# Fitting a nanobody to an elongation factor

A surface that mixes oily side chains with exposed charges poses a chemical problem: a binder must cover the former without stranding the latter away from water. Here the surface belongs to an elongation factor, possibly just one domain of it, and the binder is a nanobody. Structures and binding outcomes alike come from computation, with nothing measured in a laboratory.

Target: MLDAYPILTQDLSYKEEIKKSRFITYLMHALGKEQAMLALQKIKRLHPDARHYCWAYIAGSPNDSVQMGCNDDGEPKGTAGKPMLSLIQGAKIGEVLAVVVRYSGGIKLGTGGLVHAYSNGIRQLIKTMQVQEKCFYAQYKLQCDHGQMALIENVLKDYSAHIVDIEYTYQVDVILAIDVRQCASFLLKIASLTQGKVYVTKITDTVE

Starting nanobody: EVQLVESGGGLVQAGGSLRLSCVASGIFYSDNLYAWYRQPPGNERDWVATILNGFTSSADSVKGRFTVSRDNAKNTLYLQMNSLEPEDTATYYCWDDDNDIWGQGTLVTVSS

A model of the two together, with the target as the first chain:
């Protein structure tokens, strides 16, 4: 069963200076490792003169460790990537790339200072980010008469669902998207309310 | 088949301001990198500023004085240049980094 999870509605940045070093933090939407790495390369091209490009991603569900990664990019081991990954994991957001770009100011920060420096921008962005819930839908089609359509529409109001397409002929042909967590309940409700006279056929297994 | 056309160049006195425009014949994509470069007389092209979506970065030599921006409704990239100095004299080019497409350039001359 695919659980819903929050994703960013827009990419965000936060800039700060810590002991003469500039740290610029990005949170960006990325679905899959390939998209995350492409977005990282674009940040590197945006900042061609920076010293370090540290990153972490959760490129899918926040509960799926296969789609996670991080990197210190030459900073001391464990001072950048892992702290960054821990923060986005704790925020329970998915499909996200975090990048912190550092321009060195000549002052060493020490291990604790680096962990703070690579963490603070992400903490600030998590406080202000706007998220939407990503749901997974199965698509279904049905045929009903014109009188039954109002009943179907009323049933849909009780579900995380929407009409994808509707076509009027001698009968009504409807394509619905139903939250995969609710599909079994929906099918039982339709069968009960229509006394089994409306057939509902699955078209696709999962849609984002 | 994107074509880029710069405009807004000219002669300006030191301390002055100028706004360059770069109009695209196609659609600007939010995830493409667009940049301004400049070529001083007798020199190579130097990076000036880049925009990616709403994020911007600029060379240290122009930081605080030049601002890159975009208007997606007009398919136009802008470079606002303030506090101009004679060393800013150059031909300014816009660039679509993702497609490797350059405009033909617009000359900016900053006099003392």
């Amino acid at each position: 069963m695919l659980d819903a999870y929050p994703i960013l509605t827009q990419d965000l940045s936060y800039k700060e200076e810590i002991k003469k070093s500039r740290f610029i933090t990005y949170l960006m939407h990325a679905l899959g490792k390939e998209q995350a790495m492409l977005a990282l390369q674009k940040i590197k091209r945006l900042h061609p003169d920076a010293r370090h490009y540290c990153w972490a991603y959760i490129a899918g569900s926040p509960n799926d460790s296969v789609q996670m990664g991080c990197n210190d990019d030459g900073e001391p081991k464990g001072t950048a990537g892992k702290p960054m990954l821990s923060l986005i994991q704790g925020a329970k957001i998915g499909e996200v790339l975090a990048v912190v770009v550092r321009y060195s100011g000549g002052i060493k920060l020490g291990t604790g200072g680096l962990v703070h420096a690579y963490s603070n921008g992400i903490r600030q962005l998590i406080k202000t980010m706007q998220v939407q819930e990503k749901c997974f839908y199965a698509q279904y089609k049905l045929q009903c008469d014109h009188g039954q359509m109002a009943l179907i529409e009323n049933v849909l109001k009780d579900y995380s669902a929407h009409i994808v397409d509707i076509e009027y002929t001698y009968q009504v042909d409807v394509i619905l998207a139903i939250d995969v967590r609710q599909c079994a309940s929906f099918l039982l409700k339709i069968a009960s309310l229509t006394q089994g006279k409306v057939y509902v056929t699955k078209i696709t297994d999962t849609v984002e | 088949e994107v074509q880029l056309v710069e405009s807004g160049g000219g002669l300006v006195q030191a301390g002055g301001s100028l706004r360059l425009s770069c109009v695209a014949s196609g659609i600007f994509y939010s995830d493409n990198l667009y940049a301004w470069y400049r070529q001083p007389p007798g020199n190579e092209r130097d990076w000036v500023a880049t925009i990616l979506n709403g994020f911007t970065s600029s060379a240290d030599s122009v930081k605080g004085r030049f601002t890159v921006s975009r208007d997606n409704a007009k398919n136009t990239l802008y470079l606002q240049m303030n506090s101009l100095e004679p060393e800013d004299t150059a031909t300014y080019y816009c660039w679509d980094d993702d497609n490797d497409i350059w405009g033909q350039g617009t000359l900016v001359t900053v006099s003392s």

Numbering runs sequentially along each chain rather than following an antibody scheme. Each design makes one change to the nanobody that is the running best, beginning with the starting sequence.

## The loops facing the target's helix

Problem 1. The binder's Leu52, in CDR2, rests against Lys42 on a target helix. Does Leu52 to Ser do anything to binding?

Solution. Yes, it is predicted to weaken it. Serine only grazes the target's Leu46, and is probably too small and polar to cover the hydrocarbon stem of Lys42. Leucine stays.

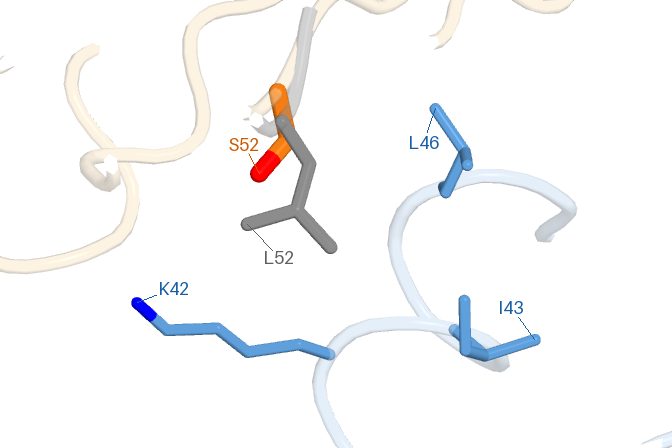
Leu52 to Ser beside Lys42, Ile43 and Leu46, with the old side chain gray, the new one orange and the target's residues blue. These views use one predicted model apiece and draw its polar contacts as dashes; only those that persist from model to model count as bonds in the text.

Problem 2. Asn32, in CDR1, just brushes the target's Lys42. Could Asn32 to Ser give a tighter hold?

Solution. No, the modelled hold stays similar. Serine makes the same glancing contact, and the change is not kept.

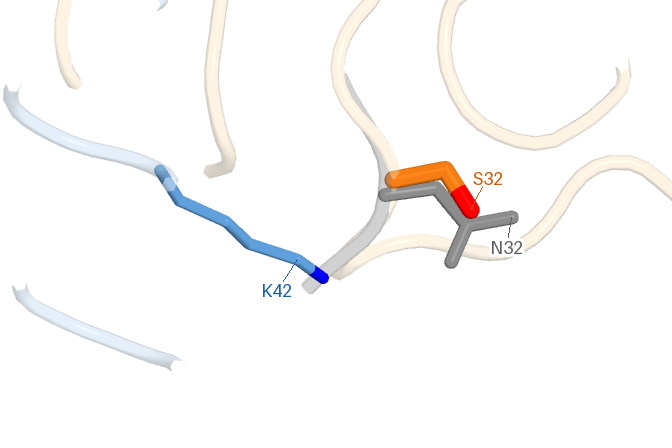
Asn32 to Ser near the target's Lys42.

Problem 3. How does Asn32 to Val, at that same spot beside the target's Lys42, fare against the running best?

Solution. About equally, in the prediction. Valine makes no lasting contact, which suggests that this side chain contributes little. Asparagine remains.

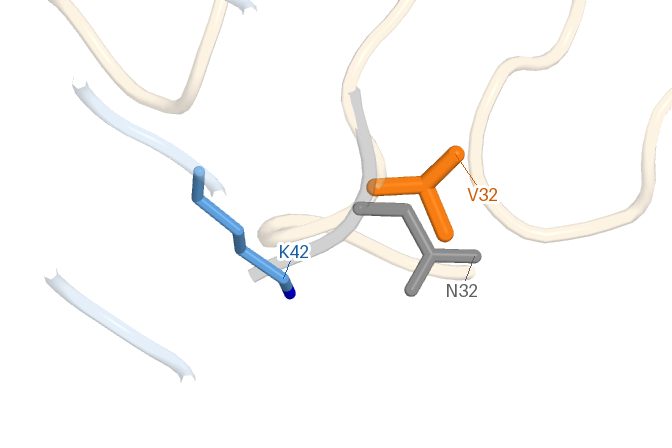
Asn32 to Val near the target's Lys42.

Problem 4. Thr50, in CDR2, sits against the target's Leu46. Does Thr50 to Trp affect binding?

Solution. Yes, predicted binding is far weaker, and the nanobody cannot be placed reliably. The large indole ring probably does not fit where threonine meets the helix, so threonine stays.

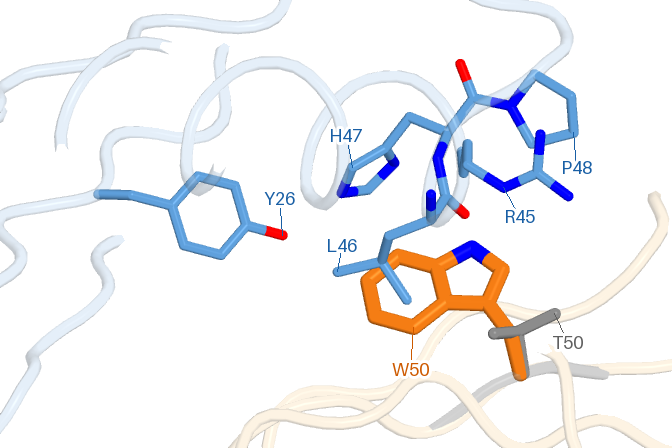
Thr50 to Trp, overlaid on the earlier pose, with the target's Tyr26, Arg45, Leu46, His47 and Pro48.

Problem 5. Asp31, in CDR1, hydrogen-bonds through its backbone to the target's Lys42. Could Asp31 to Arg tighten the hold?

Solution. Yes, a tighter hold is predicted. Arginine keeps that bond and reaches further across the target, forming a salt bridge with Asp11, lying against Met28 and hydrogen-bonding to the backbone of His29. Its length and positive charge probably make this possible. Arg31 joins the running best.

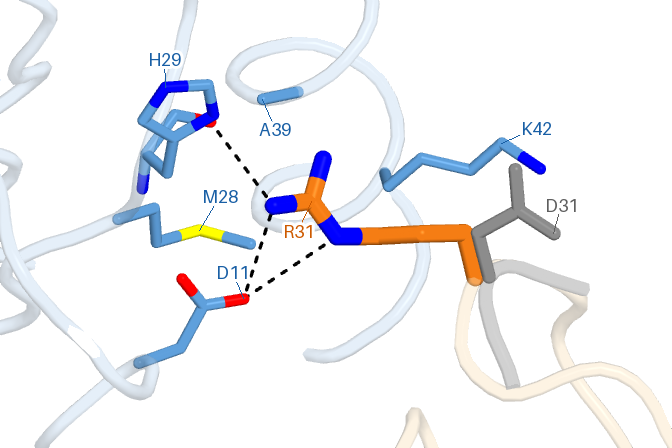
Asp31 to Arg with the target's Asp11, Met28, His29, Ala39 and Lys42.

## CDR3 and CDR2 across the helix and strands

Problem 6. Asp97, in CDR3, forms a salt bridge with the target's Arg45. How does Asp97 to Tyr fare?

Solution. Far worse in the model, which finds no dependable arrangement of the pair. Tyrosine removes the negative charge and adds bulk, and either could be responsible. Aspartate is retained.

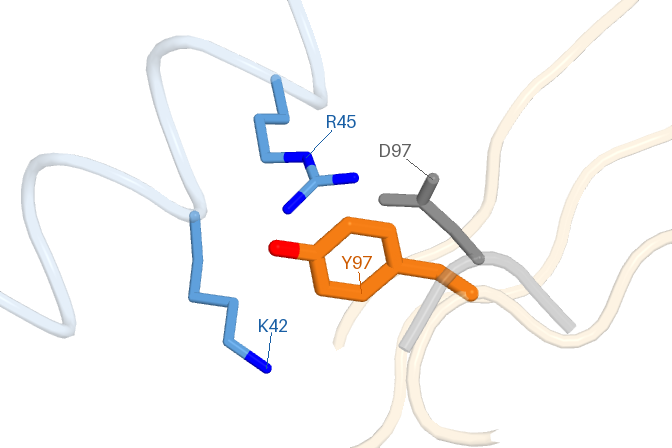
Asp97 to Tyr, overlaid on the earlier pose, with the target's Lys42 and Arg45.

Problem 7. In the running best, Leu52 touches the target's Lys42 and Leu46. Does Leu52 to Val alter binding?

Solution. Yes, it greatly weakens predicted binding and leaves the docking uncertain. Valine is oily too, but it is shorter and branches next to the backbone, so shape probably matters here. The change is dropped.

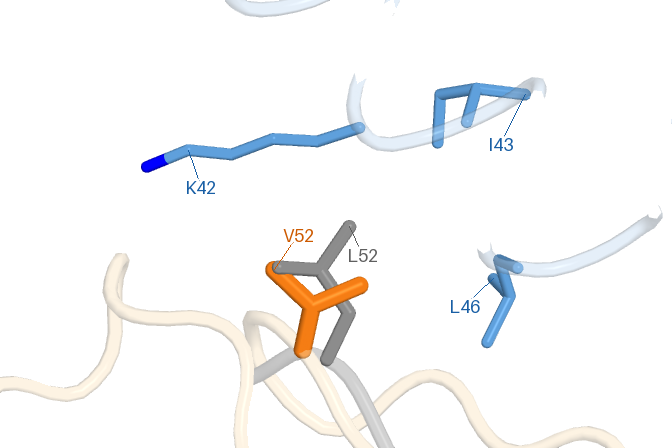
Leu52 to Val with the target's Lys42, Ile43 and Leu46.

Problem 8. Phe55, in CDR2, lies across the target's Asp11 and the strand residues Leu12, Ser13 and Tyr26. Could Phe55 to Tyr give a tighter hold?

Solution. No, the computed hold is much looser, with no trustworthy placement. Tyrosine adds only a hydroxyl, which may lack either room or a hydrogen-bond partner. Phenylalanine stays.

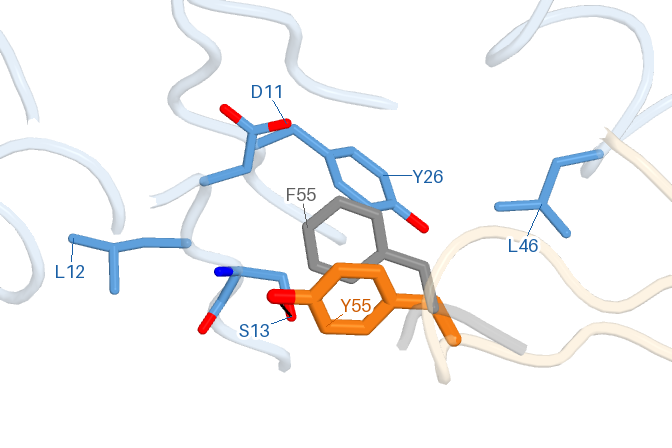
Phe55 to Tyr with the target's Asp11, Leu12, Ser13, Tyr26 and Leu46.

Problem 9. Ser57, in CDR2, touches the target's Leu46 and hydrogen-bonds to its backbone. How does Ser57 to Leu compare with the running best?

Solution. It is predicted to fare far worse, and the complex is poorly defined. Leucine's side chain cannot make that hydrogen bond and may crowd the end of the helix. Serine remains.

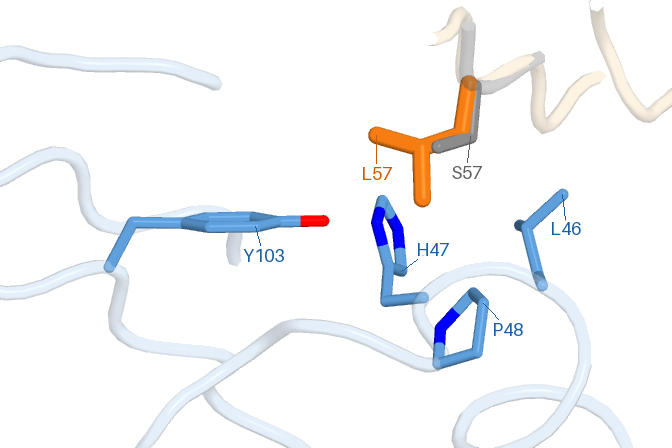
Ser57 to Leu, overlaid on the earlier pose, with the target's Leu46, His47, Pro48 and Tyr103.

## Around the target's Lys42

Problem 10. Leu52 still leans on the target's Lys42 and Leu46. Does Leu52 to Trp do anything to binding?

Solution. Yes, it is predicted to strengthen it. The broad ring spans the target's Met28, Ala39, Lys42 and Ile43, probably covering more nonpolar surface than leucine can. In the binder's framework, Trp47 gains contact with the target's Asp49, and Asp60 forms a salt bridge with the target's Arg22. Meanwhile, the binder's Arg31 loses its links to Asp11, Met28 and His29, so the two changes do not simply add their contacts together. Trp52 is carried forward alongside Arg31.

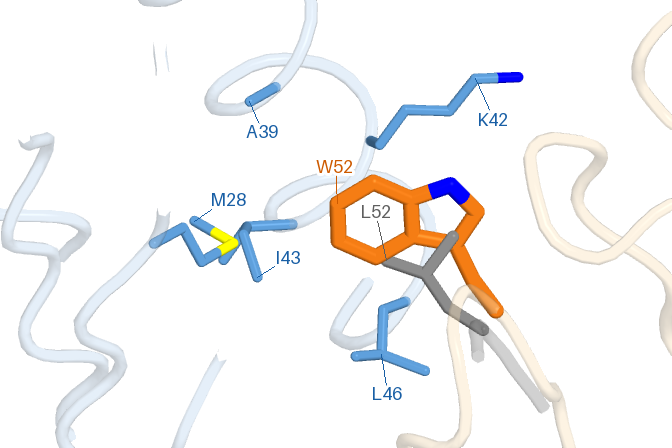
Leu52 to Trp with the target's Met28, Ala39, Lys42, Ile43 and Leu46.

Problem 11. Leu33, in CDR1, nestles against the target's Lys42 and Arg45. Could Leu33 to Lys tighten the hold?

Solution. No, a far looser hold is expected, and the model settles on no convincing complex. Leucine can lie along the stems of both basic residues, whereas lysine probably meets repulsion from their charged tips. Leucine stays.

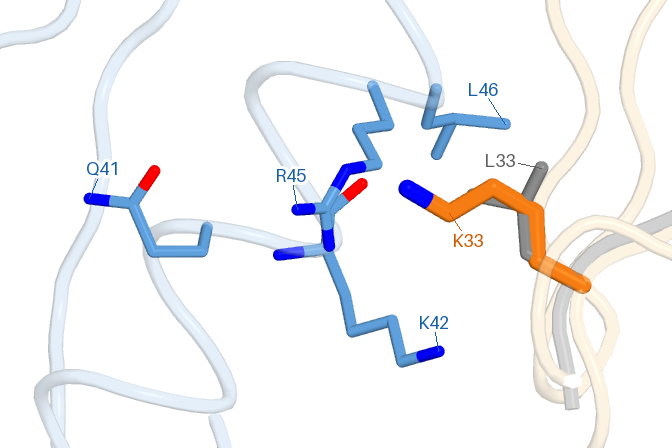
Leu33 to Lys, overlaid on the earlier pose, with the target's Gln41, Lys42, Arg45 and Leu46.

## CDR2 beside the target's Asp11

Problem 12. Gly54, in CDR2, has no steady contact with the target. How does Gly54 to Gln fare?

Solution. About equally, by prediction. Glutamine hydrogen-bonds to the backbone of the target's Asp11, while the binder's Asn53 loses its own bond to that residue. The exchange may simply cancel out, and glycine is kept.

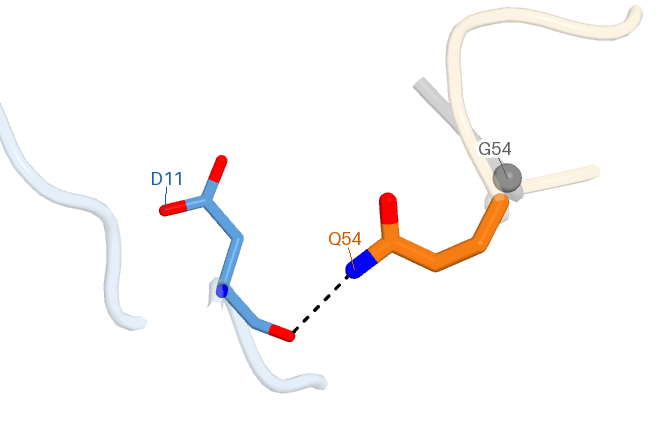
Gly54 to Gln near the target's Asp11.

Problem 13. Phe55 covers the target's Asp11, Leu12, Ser13 and Tyr26. Does Phe55 to Arg affect binding?

Solution. Yes, modelled binding weakens sharply. Arginine touches the target's Tyr26 and Leu46 but leaves the other three, forming no salt bridge with Asp11. The binder's Ser57 also loses a hydrogen bond to the target's His47, although its Asp97 gains a salt bridge to Lys42. A flexible, charged chain seems a poor substitute for the flat ring, which stays.

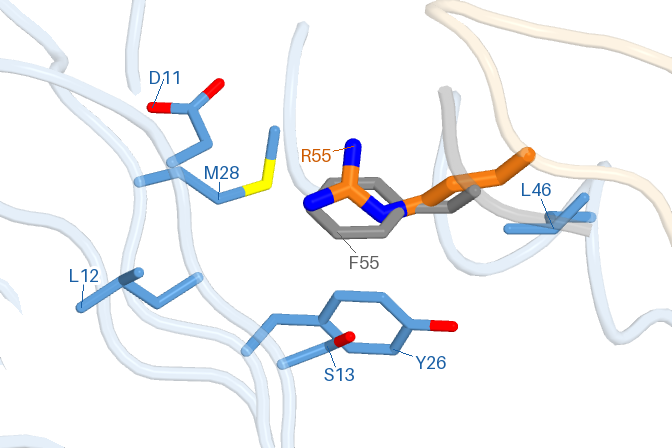
Phe55 to Arg with the target's Asp11, Leu12, Ser13, Tyr26, Met28 and Leu46.

Problem 14. Could Phe55 to Met, on that same patch of the target, give a tighter hold?

Solution. No, the predicted hold is much looser. Methionine keeps only the contact with the target's Tyr26, and a salt bridge from the binder's Asp97 to the target's Lys42 again fails to compensate. Together with tyrosine and arginine, this suggests that the patch needs a ring that is both flat and wholly nonpolar. Phenylalanine remains.

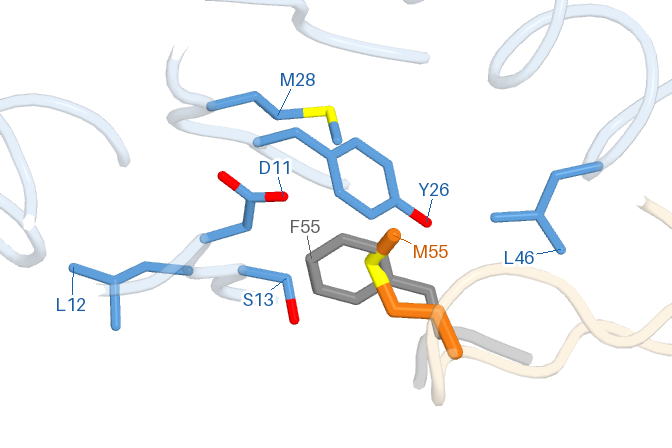
Phe55 to Met with the target's Asp11, Leu12, Ser13, Tyr26, Met28 and Leu46.

Problem 15. Asn53, in CDR2, hydrogen-bonds to the target's Asp11. How does Asn53 to Leu fare against the running best?

Solution. The two are computed to be about level. Leucine only skims the target's Asp11 and Met28. The binder's Phe55 picks up the target's Met28 and its Asp97 pairs with Lys42, while its Trp52 loses Ile43. The hydrogen bond appears dispensable, but nothing is gained overall, so asparagine stays.

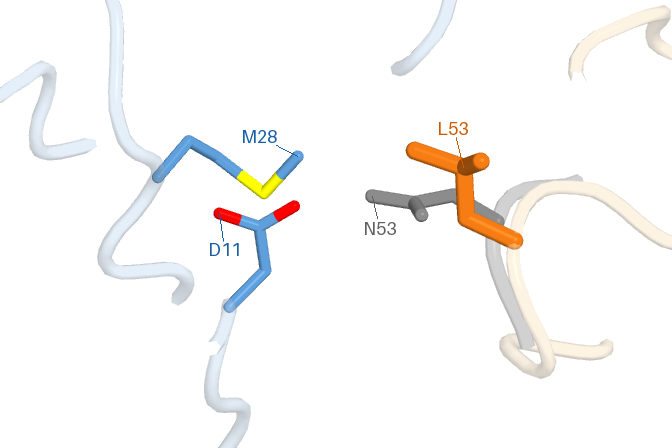
Asn53 to Leu with the target's Asp11 and Met28.

## Between the target's Met28 and its helix

Problem 16. Trp52 spans the target's Met28, Ala39, Lys42 and Ile43. Does Trp52 to Gln change binding?

Solution. Yes, it is predicted to weaken it greatly, leaving no reliable binding geometry. A slim polar amide probably cannot cover this largely oily patch. Tryptophan stays.

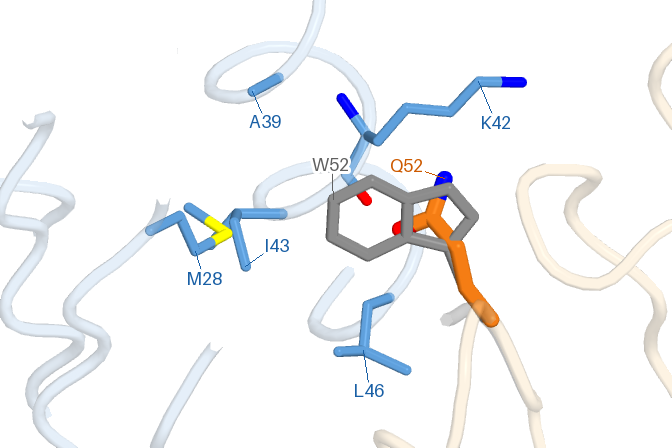
Trp52 to Gln, overlaid on the earlier pose, with the target's Met28, Ala39, Lys42, Ile43 and Leu46.

Problem 17. Could Trp52 to Ile, facing those same target residues, tighten the hold?

Solution. No, the modelled hold is far looser and the placement is again uncertain. Like valine, isoleucine branches next to the backbone, and it may lack the reach of leucine or tryptophan. Being hydrophobic is apparently not enough, and the change is dropped.

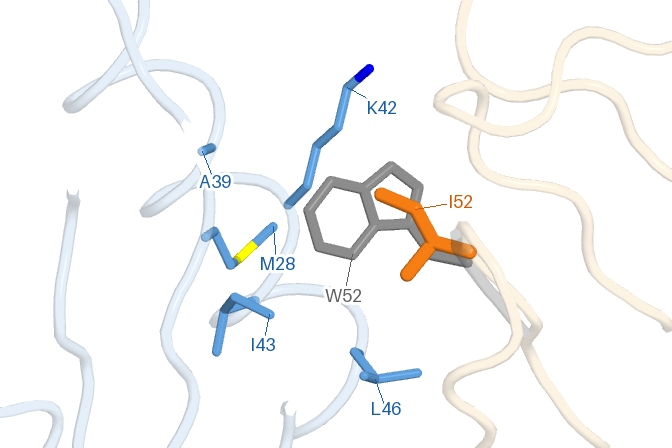
Trp52 to Ile with the target's Met28, Ala39, Lys42, Ile43 and Leu46.

## What this target asks of a binder

The best design overall is design 10, carrying Asp31 to Arg and Leu52 to Trp. It is predicted to bind far better than the starting nanobody, with a confidently modelled interface.

Final nanobody: EVQLVESGGGLVQAGGSLRLSCVASGIFYSRNLYAWYRQPPGNERDWVATIWNGFTSSADSVKGRFTVSRDNAKNTLYLQMNSLEPEDTATYYCWDDDNDIWGQGTLVTVSS

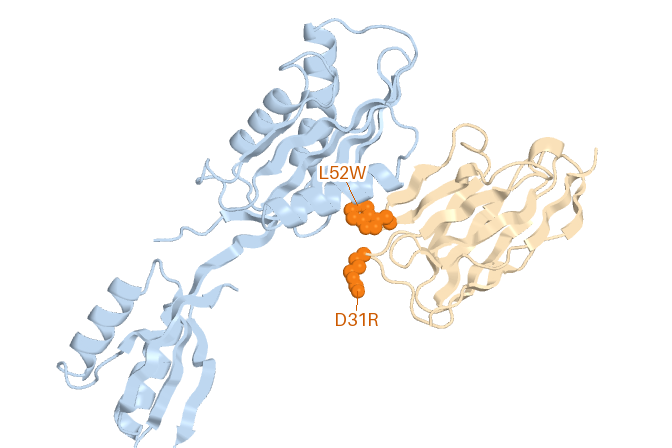
The whole final complex, with the target pale blue, the binder pale orange and the side chains that differ from the start as orange spheres.

The predictions favor two aromatic anchors in the binder's CDR2: tryptophan at 52, between the target's Met28 and its helix, and phenylalanine at 55, over the strands. Beside the target's Leu46 they favor small side chains, Thr50 and the hydrogen-bonding Ser57. The target's Lys42 and Arg45 are best met by the binder's Leu33 along their stems and by Asp97 and Asp98 at their charged tips, though Asp98 is never varied.

Arginine at binder position 31 helps when introduced, but its new contacts vanish once Trp52 arrives, so its final contribution is uncertain. Positions 32, 53 and 54 tolerate the changes tried without benefiting.

The predictions count against bulk at binder positions 50 and 57, positive charge at 33, and replacing the acid at 97 with tyrosine. They also disfavor polar or beta-branched side chains at 52, and any of the tested substitutes for Phe55, even one that adds just a hydroxyl.